Target, an RNase H family protein from Lactobacillaceae: MIKLYTDAGINTNQNIAAISYYIDDNENQYEHSENVKSESNHYLEFLALKKALEYLKDKHSNDILLIFTDSKILYDSINKNYAKSFQNILDEIMALLKDYPDYFIKEIRDKQNNHAHMLVHKQIYSKYK

Starting nanobody, numbered sequentially along the chain: QVQLQESGGGLVQPGGSLRLSCSASGSIIEKYDMGWYRQALGKQRELVANIFTDGWTIYIDSVKGRFTISRDNAKNMVYLQMNSLKPEDTAVYFCNAEDLYPGPYGRRENYWGQGTQVTVSS

The predicted pose of the binder on its target:
């Protein structure tokens, strides 16, 4: 089972945005963060998941994917396969998810997503300084 | 440190039922997400079912409606009720305890039992 944690954030005062993902596939751990174009916080949550799935493409071992997000909109949109304002990026995410035999998404609280939060925070602060 | 011991495996006819139990020692299971995995001969270990600390459950498609995972935190026990068993359910079944919410530094705990054999044959 591949465990995937995603997060996104923006410092609106400095207009600095970042995404992160953390992946644990029971053998190895992978983490990434990067600055991205400033968008709405909701869009950035979709972008974080899309980028994580793009990284996993061609690297996954035909394993089950468990996705953790603290974004209710992302969680709801994936479960419904519908996102009024974000349908284009949701369609890209759903196409990437087709490669998995099964996938599950769980909505978690901010304090349950500490590592992905730390990665985003570090990414934004490195830019701010 | 958590130690996990499975029991309740055995030989059963197709359509039969078994109840697997997982006993934990060394720590309380209340803080762990608990799972059942299985490994058939010559195959990789696969998830069967998981029960989270908040009571949410997931099942792979091939066992949905037939298998039920449950936990008793007071007894430090996890169960897998297996109904309508099929020959393709034949495998070694493993109990798993893990912390799926890593801290800021990405560390998590992951524990496995020794496994219990389930054989479904006519």
């Amino acid at each position: 089972m591949i465990k995937l944690y995603t997060d996104a954030g923006i410092n609106t005062n400095q207009n600095i945005a970042a995404i992160s993902y953390y992946i644990d596939d029971n053998e190895n751990q992978y983490e990434h963060s990067e600055n991205v174009k400033s968008e709405s916080n909701h869009y950035l949550e979709f972008l974080a998941l899309k980028k994580a799935l793009e990284y996993l493409k061609d690297k996954h071992s035909n394993d089950i994917l468990l996705i953790f997000t603290d974004s209710k909109i992302l969680y709801d949109s994936i479960n419904k396969n519908y996102a009024k304002s974000f349908q284009n990026i949701l369609d890209e995410i759903m196409a990437l998810l087709k490669d998995y035999p099964d996938y599950f998404i769980k909505e978690i609280r901010d304090k349950q997503n500490n590592h992905a939060h730390m990665l985003v925070h570090k990414q934004i602060y490195s830019k701010y300084k | 440190q958590v130690q996990l011991q499975e029991s309740g495996g055995g030989l059963v006819q197709p359509g039969g039922s078994l109840r697997l139990s997982c006993s934990a020692s060394g720590s309380i299971i209340e803080k762990y997400d608990m799972g059942w995995y299985r490994q058939a001969l010559g195959k990789q270990r696969e998830l069967v079912a998981n029960i989270f600390t908040d009571g949410w459950t997931i099942y792979i498609d091939s066992v949905k409606g037939r298998f039920t995972i449950s936990r008793d935190n007071a007894k430090n026990m996890v169960y897998l009720q297996m109904n309508s068993l099929k020959p393709e359910d034949t495998a070694v079944y493993f109990c798993n305890a893990e912390d799926l919410y890593p801290g800021p530094y990405g560390r998590r705990e992951n524990y496995w039992g020794q496994g219990t054999q389930v054989t479904v044959s006519s």

All structures and binding outcomes here are computed predictions, not laboratory measurements.

## Variant 1

Q: What does F52Q+Y101L+P104S, spanning the binder's CDR2 and CDR3, do to the starting design?

A: Predicted binding is reduced. In the starting design, binder Phe52 rests on target Leu66, Phe68 and Lys106, binder Tyr101 on target Phe68, Ile108 and Gln112, and binder Pro104 on target Asn114. The variant cannot be placed reliably, but losing two aromatic rings around target Phe68 is a plausible cause.

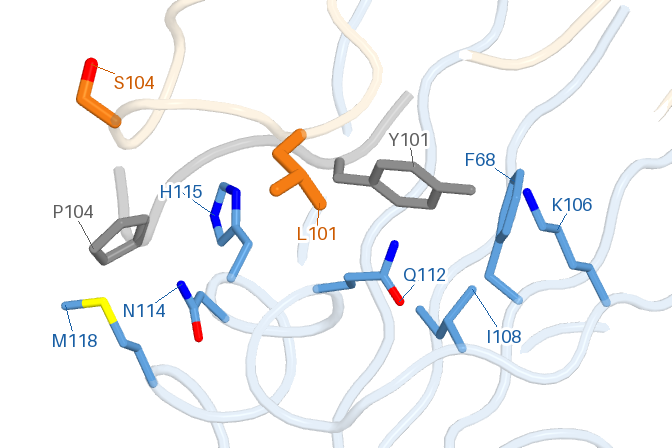
Y101L and P104S near target Phe68, Ile108 and Asn114, with old side chains gray, new ones orange and target residues blue. Here and below, any dashes link polar atoms that lie close in one sampled model; the discussion ignores those that don't recur across predictions.

## Variant 2

Q: How does E98Y, exchanging a CDR3 acid for an aromatic ring, fare?

A: It is predicted to bind better and becomes the best design so far. Binder Glu98 gives up its salt bridge to target Lys3, while the new tyrosine lies against target Lys3 and Asp24 and hydrogen-bonds to the latter. The binder also shifts, moving its Leu100 from target Lys3 and Phe68 onto Tyr5 and Tyr22, so the benefit may extend beyond the edited site.

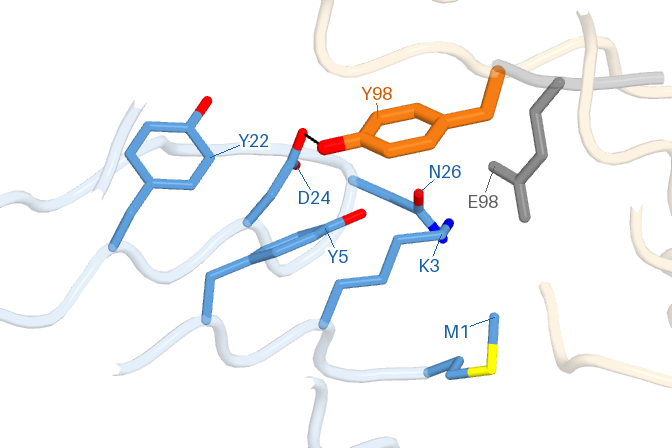
E98Y beside target Lys3 and Asp24.

## Variant 3

Q: With Tyr98 kept in the binder, what follows from F52L+G103R+P104L?

A: Predicted binding falls sharply, and no dependable pose emerges. The binder loses the Phe52 ring that covers target Leu66, Phe68 and Lys106. Its Gly103 and Pro104 only graze the target near Met118, but replacing glycine and proline could reshape CDR3.

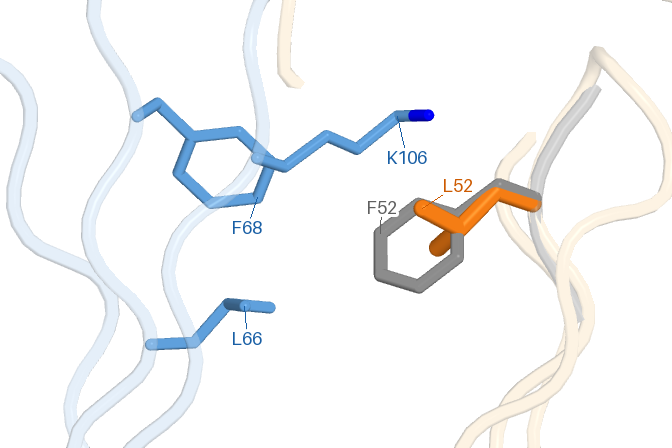
F52L near target Leu66, Phe68 and Lys106, with the variant overlaid on the earlier pose.

## Variant 4

Q: What happens when Y105E puts a negative charge in CDR3?

A: Predicted binding is essentially unchanged, and the edit is not kept. Neither tyrosine nor glutamate holds a lasting target contact in this pose, which probably explains the indifference.

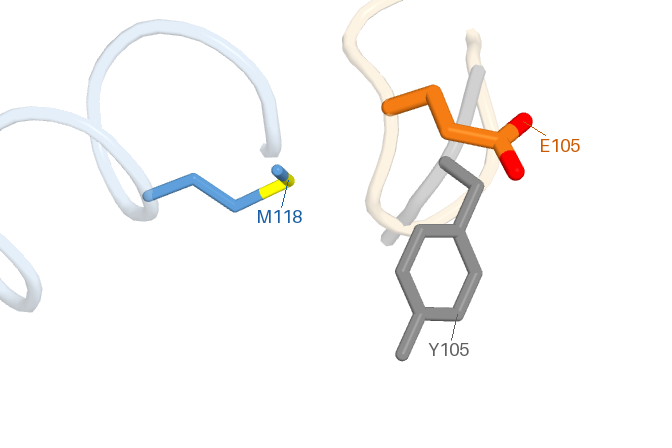
Y105E with target Met118.

## Variant 5

Q: Y98E+Y101F+G103P restores the binder's glutamate, removes a hydroxyl and stiffens CDR3. What is the result?

A: Predicted binding is improved, and all three edits carry forward. Binder Tyr101 has no stable contact in the preceding design, whereas Phe101 nestles against target Tyr5, Phe68, Ile108 and Gln112, a largely nonpolar patch. Binder Glu98 regains its salt bridge to target Lys3, despite nearby target Asp24, and binder Leu100 recovers a backbone hydrogen bond to target Tyr5. The new proline only brushes target Asn114 and may steady the loop. No single edit can take the credit.

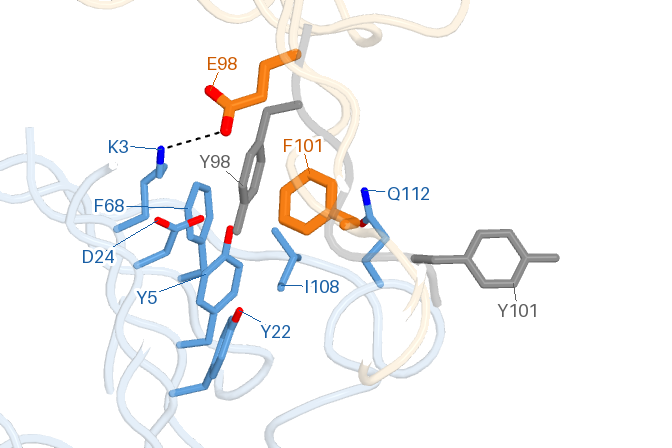
Y98E and Y101F among target Lys3, Tyr5, Asp24, Phe68 and Ile108.

## Variant 6

Q: How does D54K+F101L, in CDR2 and CDR3, compare with the best design so far?

A: It is predicted to bind far worse, and its placement is uncertain. Binder Asp54 pairs with target Lys106, so a lysine there probably turns attraction into repulsion. Leucine also lacks the flat face that binder Phe101 offers target Tyr5 and Phe68.

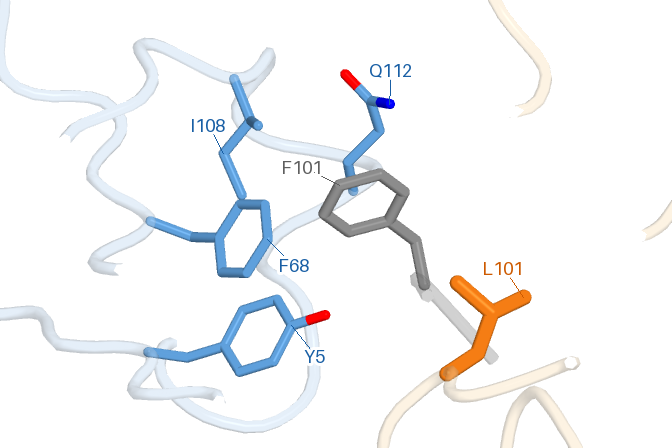
F101L with target Tyr5, Phe68, Ile108 and Gln112.

## Variant 7

Q: What comes of L100M+F101R+P102S, three adjacent CDR3 edits?

A: Predicted binding is greatly reduced. In a shifted pose, binder Arg101 merely skims target Tyr5, suggesting that a charged chain is a poor substitute for the ring. Binder Met100 touches target Lys3 and Phe68 but loses the backbone hydrogen bond to target Tyr5, and binder Ser102 finds no lasting partner.

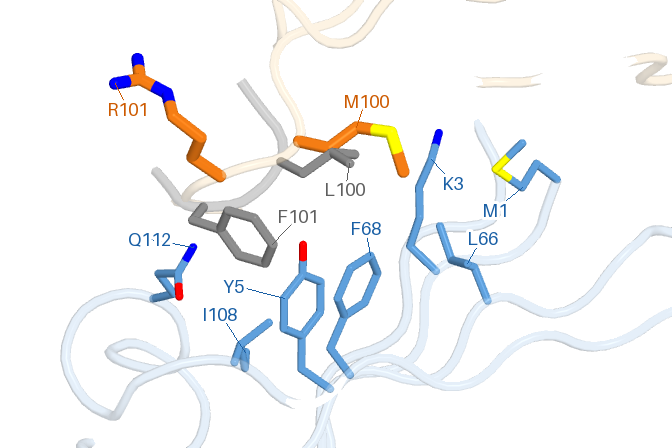
L100M and F101R near target Lys3, Tyr5 and Phe68.

## Variant 8

Q: What is the effect of I58M+Y105L, with nonpolar replacements in CDR2 and CDR3?

A: The variant is predicted to bind much worse. Binder Met58 keeps isoleucine's contact with target Phe104 and adds target Leu66. In the best design so far, however, binder Tyr105 now hydrogen-bonds to target Glu31 and lies against target His115 and Met118. Leucine keeps none of this, making it the likelier cause. A position that is idle in variant 4 appears to matter once the loop changes.

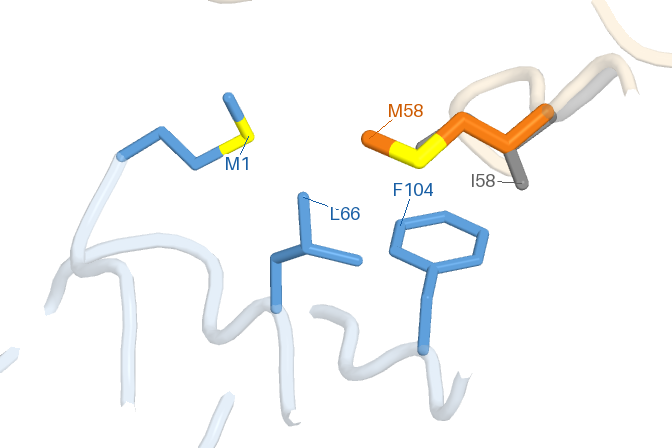
I58M beside target Leu66 and Phe104.

## Variant 9

Q: F101M alone swaps a CDR3 ring for a flexible nonpolar chain. How does it fare?

A: Predicted binding drops steeply. Binder Met101 fails to hold the target patch of Tyr5, Phe68, Ile108 and Gln112. The pose moves, and binder Phe52 leaves target Phe68 and Lys106. Hydrophobicity alone seems insufficient here, and the rigid ring may help seat the whole binder.

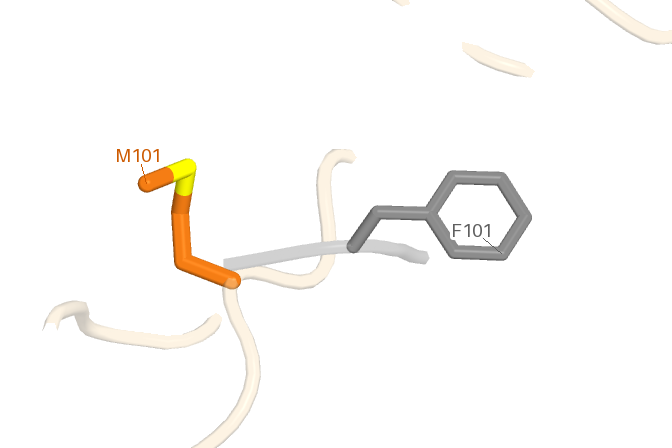
F101M, with the old binder overlaid on the new pose and no target residue near enough to draw.

## Variant 10

Q: What does P102Q+R108L in CDR3 do?

A: It is predicted to bind far worse, with no trustworthy pose. Binder Arg108 forms a salt bridge with target Asp24 and leans on target Gln29, and leucine cannot replace that charge. Binder Pro102 scarcely meets target Asn114, though it may support the loop's shape.

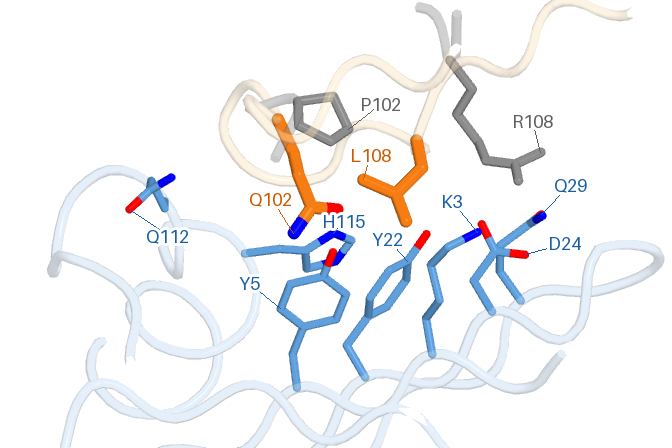
R108L and P102Q with target Tyr5, Asp24, Gln29 and His115.

## Variant 11

Q: How does the binder respond to L100V+F101Y+Y105D in CDR3?

A: Predicted binding is much reduced. The pose shifts and all three positions disengage, giving up their contacts around target Lys3, Phe68 and Glu31. Valine may be too short, and aspartate may be repelled by target Glu31. Binder Tyr101 does reach its patch in the starting design, so its hydroxyl cannot simply be blamed.

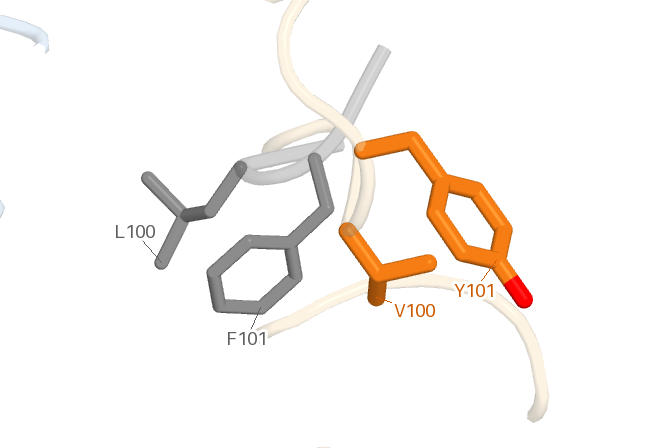
F101Y and L100V, with the old binder superimposed on the new pose and no target residue within drawing range.

## Variant 12

Q: What results from T57P+R108A, in CDR2 and CDR3?

A: A large loss of binding is predicted, and the complex cannot be modelled with confidence. As in variant 10, the binder loses the arginine that pairs with target Asp24, though neither variant isolates that change. Binder Thr57 has no firm target contact, but proline could distort the backbone there.

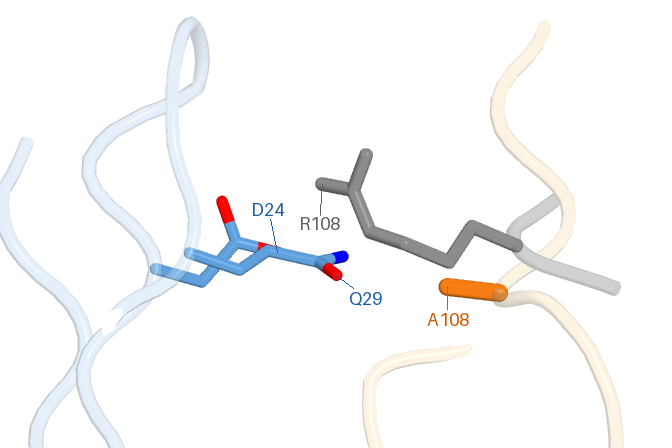
R108A near target Asp24 and Gln29.

## Variant 13

Q: Y105H gives CDR3 a smaller polar ring. What is the outcome?

A: The variant is predicted to bind worse. Binder His105 still touches target Met118 but loses tyrosine's packing against target Glu31 and His115, along with the hydrogen bond to Glu31. Tyrosine's length and hydroxyl seem to let it span this site.

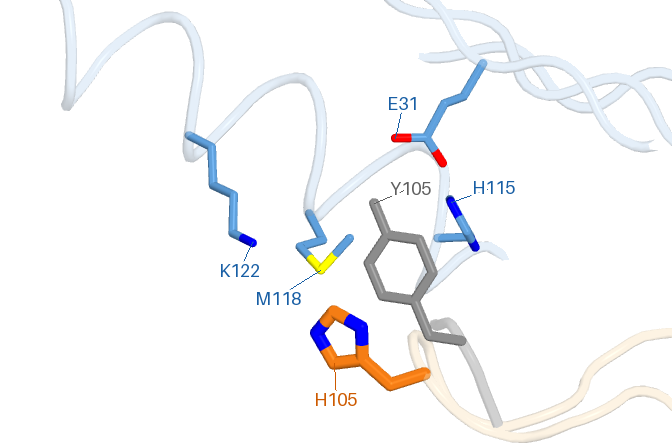
Y105H with target Glu31, His115 and Met118.

## Variant 14

Q: What happens when W56D+T57A shrinks two CDR2 side chains and adds a charge?

A: Predicted binding is improved, making this the best design so far. Where binder Trp56 simply rests against target Lys106, Asp56 forms a salt bridge, joining binder Asp54 at the same lysine. Neither threonine nor alanine at binder position 57 engages the target. The charge pair is thus the likelier explanation, although the edits are not tested separately.

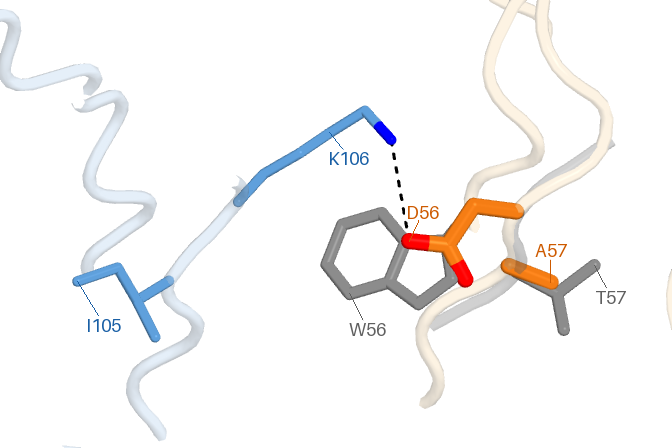
W56D and T57A beside target Ile105 and Lys106.

## Variant 15

Q: With those edits kept, how does I58L+P103Y, in CDR2 and CDR3, fare?

A: It is predicted to bind worse. Binder Ile58 now reaches both target Leu66 and Phe104, while leucine retains only Phe104. Binder Tyr103 gains packing against target Asn114 but may sacrifice proline's restraint on the loop. Asp61 in the binder's framework also stops packing against target Asp102.

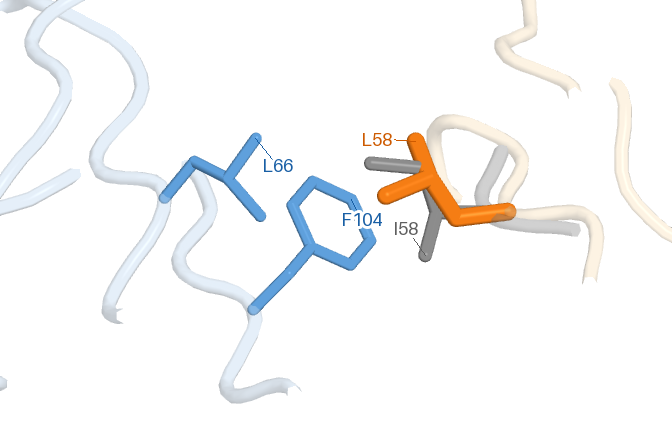
I58L next to target Leu66 and Phe104.

## The final design

The overall best is variant 14, which carries W56D+T57A+Y101F+G103P relative to the start. It is predicted to bind far better than the starting nanobody, with a confidently modelled interface.

Final sequence: QVQLQESGGGLVQPGGSLRLSCSASGSIIEKYDMGWYRQALGKQRELVANIFTDGDAIYIDSVKGRFTISRDNAKNMVYLQMNSLKPEDTAVYFCNAEDLFPPPYGRRENYWGQGTQVTVSS

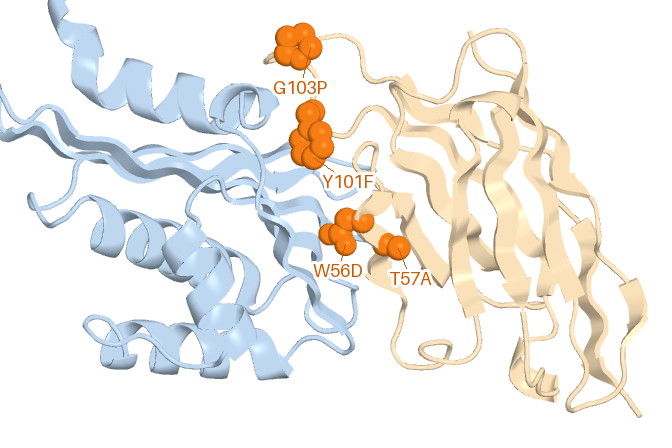
The final complex, with the target pale blue, the binder pale orange and side chains that differ from the start as orange spheres.

## What this target wants

The predictions favor aromatic rings at three binder positions: Phe101 against target Tyr5, Phe68, Ile108 and Gln112; Tyr105 spanning target Glu31, His115 and Met118; and Phe52 over target Leu66, Phe68 and Lys106. Single edits support the first two, while Phe52 is changed only in combinations.

Around these rings, they favor complementary charges: binder Asp54 and Asp56 at target Lys106, binder Arg108 at target Asp24, and binder Glu98 at target Lys3, although tyrosine also serves at position 98 in an earlier loop. Binder Ile58 and Leu100 supply nonpolar packing, and prolines at binder positions 102 to 104 may hold CDR3 in shape.

The predictions argue against replacing the rings with flexible or smaller side chains, placing a positive charge beside target Lys106, or removing the binder's Arg108.